Sequence variants of a nanobody against a Neisseria RelE/StbE toxin

The surface this nanobody covers has two main parts: a helix carrying acidic and hydrophobic side chains, and a strand that runs into the C-terminal loop, with its tyrosine and proline. It belongs to an addiction module toxin of the RelE/StbE family from Neisseria.

Target sequence: MLPVEWKLAARLDLIEIIDYIAQENPQAAEKMKRLLDDTAERLGEMPYINRRGRVAGTREKIAHRNYIIVYRITSDKVEILNIVHSRKNYPD

Starting nanobody: QLQLVESGGGLVQAGGSMRLSCAASRNVVRFTMGWHRQAPGKQRELVAKIRYGSTDYADSVKGRFTISRDNTKNTVYLQMNSLKVEDTAVYYCAAFRPAIGKTYWGQGTQVTVSS

Predicted starting complex, target first:
Amino acid sequence: MLPVEWKLAARLDLIEIIDYIAQENPQAAEKMKRLLDDTAERLGEMPYINRRGRVAGTREKIAHRNYIIVYRITSDKVEILNIVHSRKNYPD
Amino acid sequence: QLQLVESGGGLVQAGGSMRLSCAASRNVVRFTMGWHRQAPGKQRELVAKIRYGSTDYADSVKGRFTISRDNTKNTVYLQMNSLKVEDTAVYYCAAFRPAIGKTYWGQGTQVTVSS
């Protein structure tokens, strides 16, 4: 079981997601925060089980139909790098 | 929640240069920022985008246009060189936040390239 470390960028992503949801539904925001926190902390249990990410050296956990946790595994820990929306991308 | 205001457009002769600016109402360091354009009768198209130090350009503008940003001024620039009549369009600034999947648009600035 590897310890899990949240990088600053991922902490900021979480705050932004929760604030965005809370504008319309504070109760849903609280539930989402618990889901994302719990999902990230459990990544230390089986860190290699999830698919490899789009960025080399990363992996992706689909934590919710709308949110993906992007992380990497180092020699001694799991690092949470970002949380991104699962379906919305930069317009092209 | 986020406002984008473009400036710097106008009339320019073919072969000339112009710099567009996009001022954001708050910090956009964690956004993907970009420029799009829409010529009369055509669909809006990506011109350039930037995220941190990574840039991407439409093939039609590579080597002529440069996107850059000044995070201390919350401003994104598009330097346009060797302008062609085909570059005539309304240019829009866009900002995208990957965490929430939301895109914000400016109102646009007209660029007209005369022959």
């Amino acid at each position: 079981m590897l310890p899990v470390e949240w990088k600053l960028a991922a902490r900021l992503d979480l705050i932004e997601i929760i604030d965005y949801i809370a504008q319309e539904n504070p109760q849903a925001a609280e539930k989402m925060k618990r889901l994302l926190d719990d999902t990230a902390e459990r990544l230390g249990e089986m860190p290699y089980i999830n698919r490899r990410g789009r960025v080399a050296g990363t992996r992706e956990k689909i934590a919710h139909r709308n949110y993906i946790i992007v992380y990497r595994i180092t020699s001694d820990k799991v690092e949470i790098l970002n949380i991104v929306h699962s379906r919305k991308n930069y317009p092209d | 929640q986020l406002q984008l205001v473009e400036s710097g457009g106008g009339l320019v002769q073919a072969g000339g240069s112009m710099r567009l600016s996009c001022a954001a109402s708050r910090n956009v360091v964690r956004f993907t920022m970009g420029w799009h354009r829409q010529a009369p009768g055509k669909q809006r198209e990506l011109v350039a985008k930037i995220r941190y130090g990574s840039t991407d350009y439409a093939d039609s503008v590579k080597g002529r246009f440069t996107i850059s940003r000044d995070n201390t001024k919350n401003t994104v620039y598009l330097q346009m060189n060797s302008l062609k009549v085909e570059d005539t369009a309304v240019y829009y600034c866009a900002a995208f936040r990957p965490a929430i999947g939301k895109t914000y648009w400016g109102q646009g600035t007209q660029v007209t390239v005369s022959s």

On the target, the helix presents Ala9, Leu12, Asp13, Glu16, Ile17 and Tyr20, the strand presents His85, and the loop presents Lys88, Asn89, Tyr90, Pro91 and Asp92. Numbering is sequential along each chain and follows no antibody scheme. Every structure here, and the effect of every replacement, comes from computation rather than measurement. Each candidate is made from, and compared with, the best design so far, which we call the parent sequence.

1. How does predicted affinity change with K49V? It falls sharply. In the parent sequence, Lys49 of CDR2 lies against the target's Tyr90, and with valine the nanobody has no reliable modelled position on the target. Lysine's long hydrocarbon stem can cover an aromatic ring, and valine may simply be too short for that job.

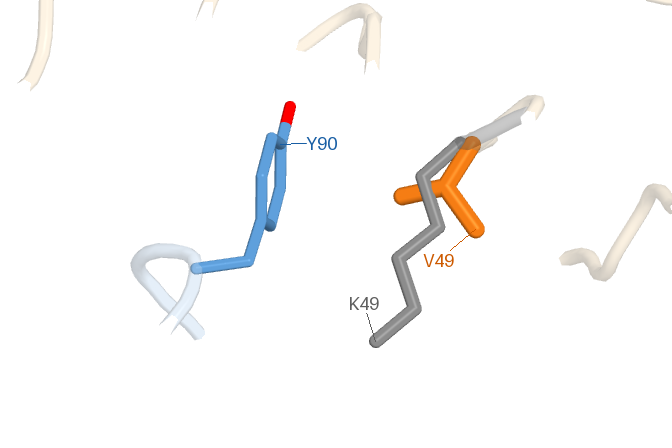
K49V beside target Tyr90, with the candidate laid onto the parent's pose, the old side chain in gray, the new one in orange and the target in blue. These views use one predicted model apiece and draw its polar contacts as dashes; the text follows the consensus of the predictions, so the two can differ.

2. Can T32I be regarded as beneficial for engaging the target? Yes, it is predicted to be beneficial. This CDR1 position touches the target's Tyr90 both before and after. Isoleucine keeps threonine's branched shape but offers more hydrocarbon and no hydroxyl, which plausibly suits the ring better. T32I joins the parent sequence.

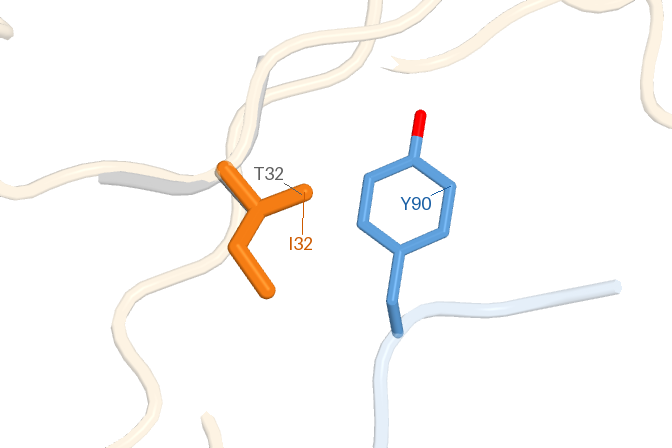
T32I beside target Tyr90.

3. Does F96W make a better binder, a worse one or an equivalent one? A worse one, by prediction. Phe96 of CDR3 rests against the target's Lys88, Asn89 and Tyr90, whereas tryptophan keeps only Lys88, and the pose shifts. The binder's Arg30 leaves target Ala9, Leu12 and Asp13 and pairs with Asp19, while the binder's Arg51 moves onto Leu12 and Asp13. The larger ring apparently cannot fit without moving the nanobody.

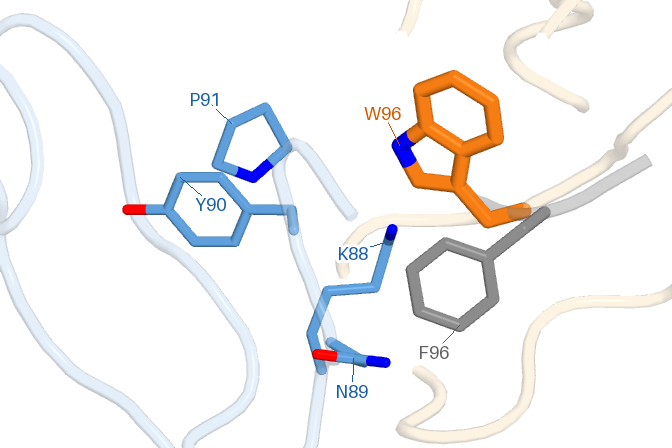
F96W with target Lys88, Asn89, Tyr90 and Pro91.

4. A basic question: what does R30W do to affinity? It greatly reduces predicted affinity. Arg30 of CDR1 forms salt bridges with the target's Asp13 and Glu16, leans on Leu12 and hydrogen-bonds to the backbone of Ala9. With tryptophan, no trustworthy pose emerges. A rigid, neutral ring is presumably a poor substitute for a flexible cation on this acidic patch.

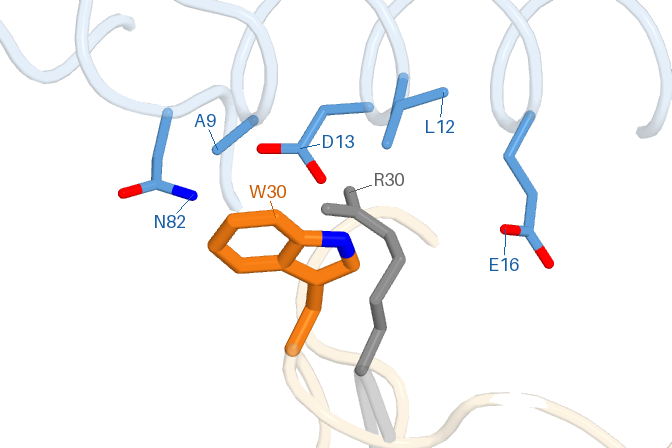
R30W with target Ala9, Leu12, Asp13 and Glu16.

5. Is the G34L candidate better than the parent sequence, worse or the same? Its modelled binding is far worse. Gly34 of CDR1 makes a backbone hydrogen bond to the target's Tyr90. Leucine touches that tyrosine but loses the bond, the binder's Ile32 and Lys49 come off the ring, and its His36 comes off target Pro91. The added side chain seems to crowd the space the loop needs.

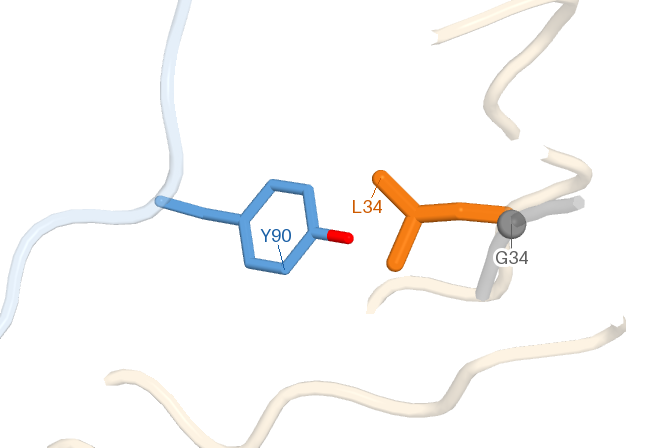
G34L beside target Tyr90.

6. If we make R30S, do we lose affinity? Yes, predicted affinity falls a long way. Serine only grazes the target's Leu12, Asp13 and Glu16, and the binder's Arg97 also loses its salt bridge to Asp13. New bridges appear, from binder Arg26 to target Glu16 and from binder Lys49 to target Asp92, but they evidently do not make up the loss.

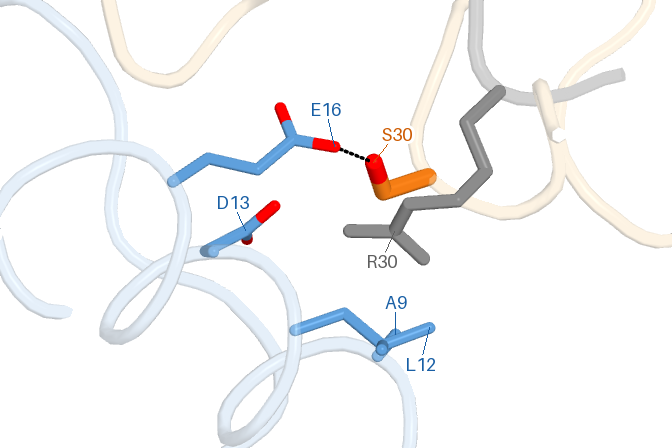
R30S with target Ala9, Leu12, Asp13 and Glu16.

7. What change in predicted affinity follows from F96Y? It drops steeply. Tyrosine still contacts the target's Asn89 and Tyr90, reaches Pro91 and hydrogen-bonds to the backbone of Lys88, while the binder's Leu46 now touches Tyr90. However, framework His36 loses its hydrogen bond to Tyr90, and binder Lys102 leaves target Tyr20. Making room for the hydroxyl may disturb better contacts than it creates.

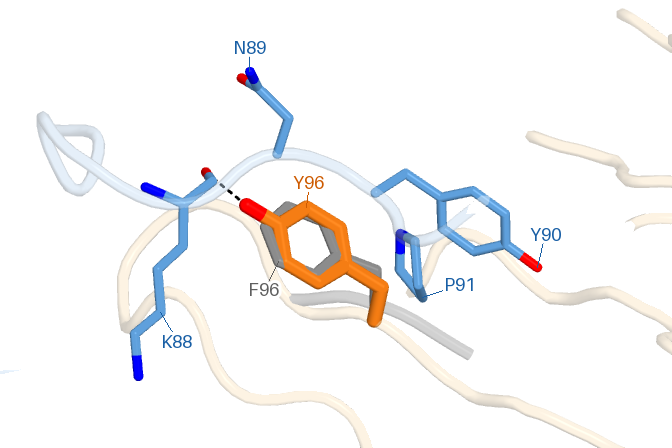
F96Y with target Lys88, Asn89, Tyr90 and Pro91.

8. Can R51H and R97N, made together, be regarded as beneficial? Yes, the pair improves predicted binding. Position 51 in CDR2 has no consistent target contact with either residue. In CDR3, Arg97's salt bridges to the target's Asp13 and Glu16 give way to a hydrogen bond from asparagine to Glu16. The binder's Arg26 gains a bridge to Glu16, and its Arg30 loses the bond to target Ala9. Perhaps there is less crowding of positive charge around the acids, but neither replacement can be credited alone. Both are carried forward.

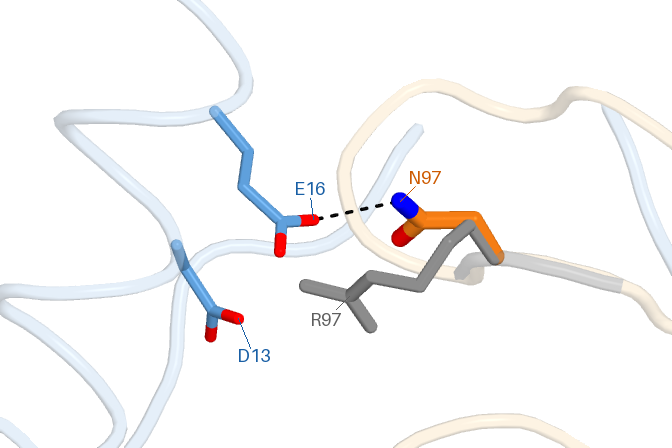
R97N with target Asp13 and Glu16.

9. How should we judge N97Q: better binder, worse binder or equivalent? It is a better binder in the prediction. Both amides hydrogen-bond to the target's Glu16. With glutamine, the binder's Arg30 regains the backbone of target Ala9, while its Arg26 gives up the bridge to Glu16. The extra methylene may let the amide reach its partner with less strain. N97Q enters the parent sequence.

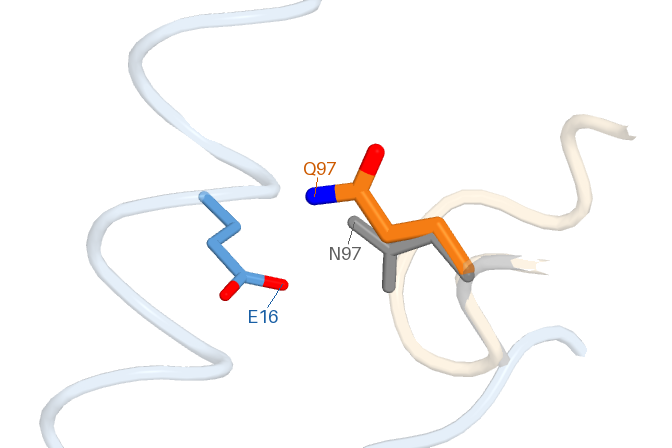
N97Q beside target Glu16.

10. What, put simply, does R30H do to affinity? It is expected to reduce it severely. Histidine touches and hydrogen-bonds to the target's Glu16, but lacks arginine's salt bridges and its contacts with Ala9 and Leu12. The binder's Ala94 also slips off target Tyr90. As with tryptophan and serine, the likely deficit is positive charge at the end of a long arm.

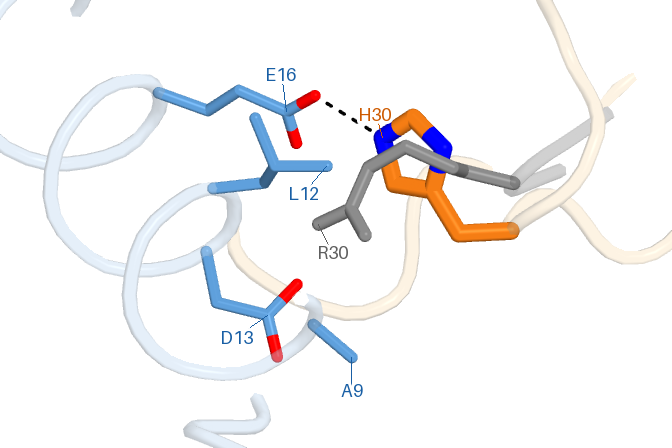
R30H with target Ala9, Leu12, Asp13 and Glu16.

11. Can you tell me whether G34A binds better than the parent sequence, worse or the same? It is predicted to bind much worse. Alanine trades glycine's backbone hydrogen bond to the target's Tyr90 for simple contact. The binder's Ala94 loses Tyr90, and its Thr103 and Trp105 lose target Pro91. Even a methyl group appears enough to unseat the loop.

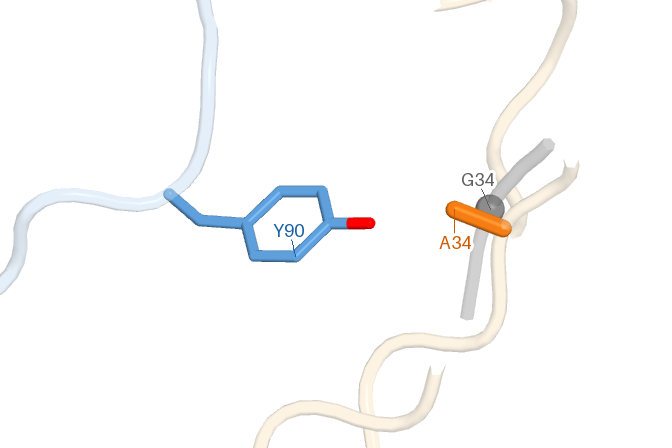
G34A beside target Tyr90.

12. If we make K49W and P98W together, do we lose affinity? Yes, computed affinity falls heavily. In the parent sequence, Lys49 lies on the target's Tyr90, and Pro98 of CDR3 shares a backbone-to-backbone hydrogen bond with target His85. The candidate cannot be placed with confidence, so there are no new contacts to interpret. Either bulky ring could be responsible, or both.

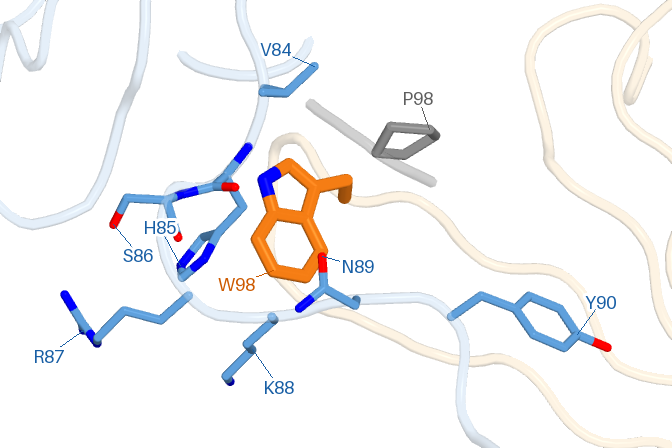
P98W with target residues Val84 through Tyr90, the candidate laid onto the parent's pose.

13. How does predicted affinity respond to Q97E? It falls by a wide margin. Glutamine hydrogen-bonds to the target's Glu16, whereas glutamate hardly meets it, and the binder's Arg30 loses its bond to target Ala9. Since the two side chains are almost the same shape, repulsion from the acidic helix is the natural inference.

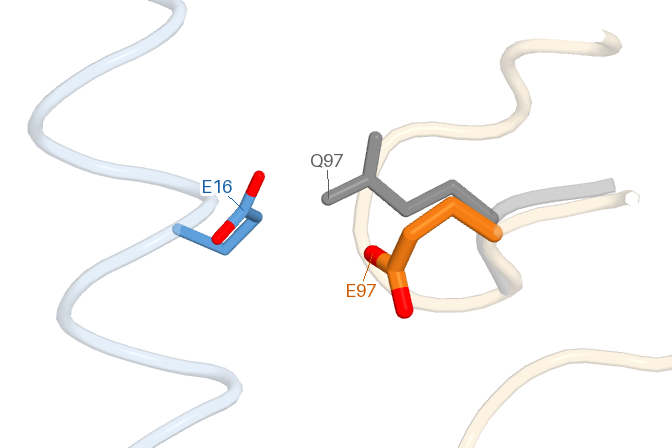
Q97E beside target Glu16.

14. Can we call M33L beneficial? No, it is predicted to be of little consequence. Methionine and leucine at this CDR1 position both make only glancing contact with the target's Tyr90, so exchanging one hydrophobic residue for another probably changes little at the interface. The parent sequence keeps Met33.

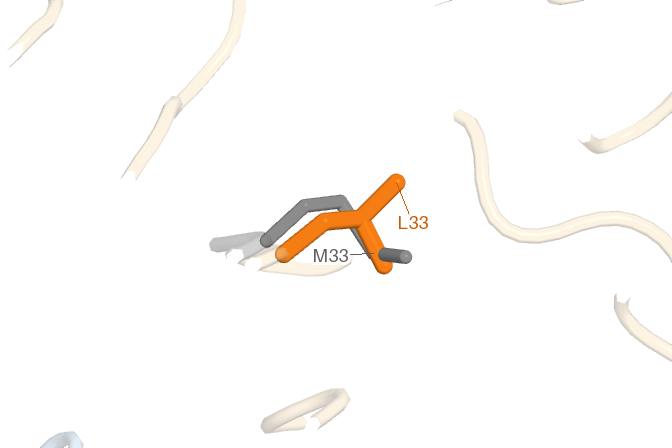
M33L, with no target residue close enough to be drawn.

15. Is the I100L candidate a better binder, a worse one or equivalent? Roughly equivalent, as modelled. Either side chain at this CDR3 position nestles against the target's Ile17 and Tyr20, suggesting that this hydrophobic patch accepts both branching patterns. Ile100 stays.

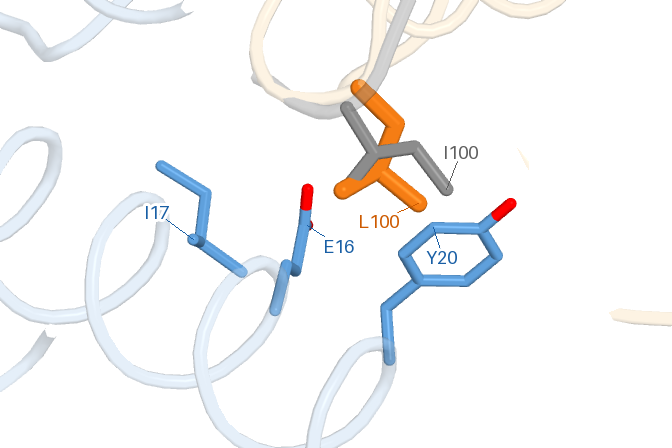
I100L with target Glu16, Ile17 and Tyr20.

16. What does G34S do to affinity for the target? It lowers predicted affinity drastically. The backbone hydrogen bond to the target's Tyr90 disappears, and serine finds no lasting contact of its own. The binder's Ile32 and His36 both lose hold of Tyr90, including the histidine's hydrogen bond. A small polar side chain thus fares like the nonpolar ones, which points to lack of room.

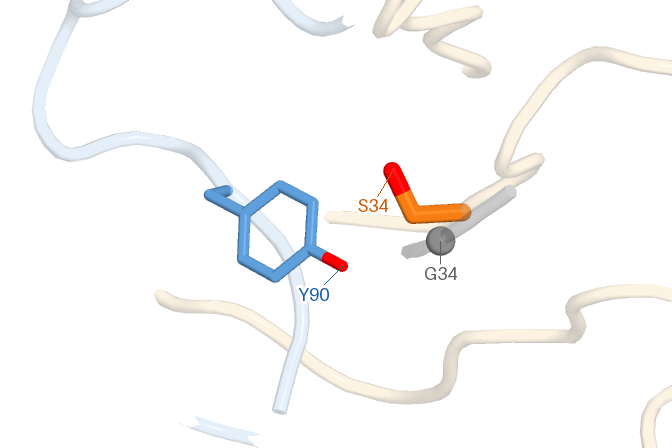
G34S beside target Tyr90.

17. Is G101L better than the parent sequence for binding, worse or the same? Far worse, by prediction. Gly101 of CDR3 only brushes the target's His85 and Lys88, yet with leucine no dependable pose is found. Such light contacts do not explain the result. The loop may need glycine's small size or its backbone freedom.

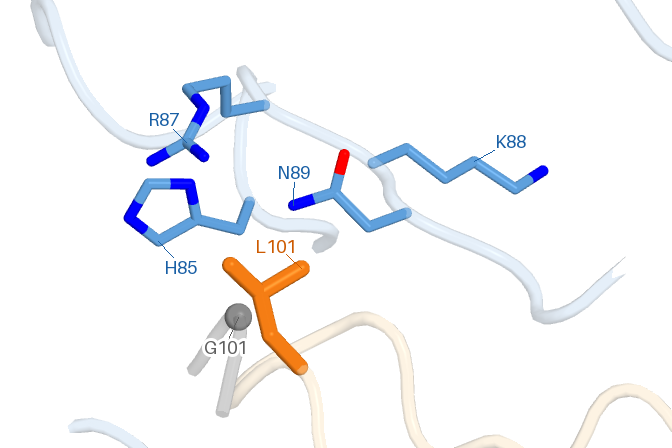
G101L with target His85, Arg87, Lys88 and Asn89.

The best design overall is candidate 9, which carries T32I, R51H and R97Q relative to the start. It is predicted to bind far better than the starting nanobody, and its interface is modelled with confidence.

Final sequence: QLQLVESGGGLVQAGGSMRLSCAASRNVVRFIMGWHRQAPGKQRELVAKIHYGSTDYADSVKGRFTISRDNTKNTVYLQMNSLKVEDTAVYYCAAFQPAIGKTYWGQGTQVTVSS

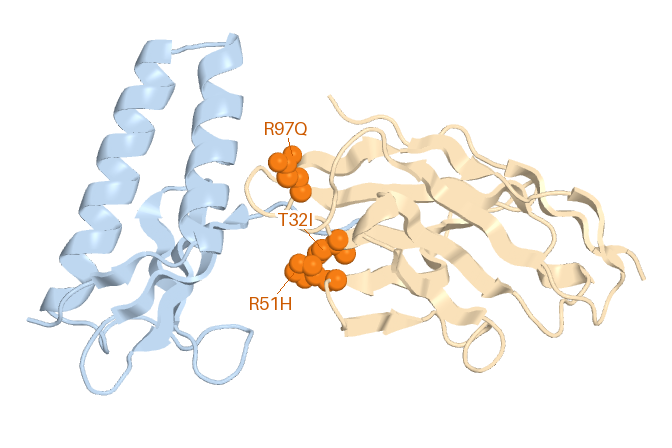
The whole final complex, with the target in pale blue, the binder in pale orange and the side chains that differ from the start as orange spheres.

What, then, does this target want from a binder? Around its Tyr90 and Pro91, the predictions favor a close-fitting cradle. The binder's Gly34 leaves room and, with His36, hydrogen-bonds to the tyrosine. Its Ile32, Lys49, Ala94 and Phe96 supply hydrocarbon surface around that ring, while its Thr103 and Trp105 meet the proline. Nearby, the backbone of binder Pro98 pairs with target His85.

Along the target's helix, the predictions favor arginine at binder position 30 to span Asp13 and Glu16, and a neutral amide at 97, preferably glutamine, to bond to Glu16. The binder's Ala99 and an isoleucine or leucine at 100 cover the patch around target Ile17 and Tyr20. The predictions argue against adding a side chain at 34, enlarging the ring at 96, giving up arginine at 30, or placing valine at 49, an acid at 97 or leucine at 101.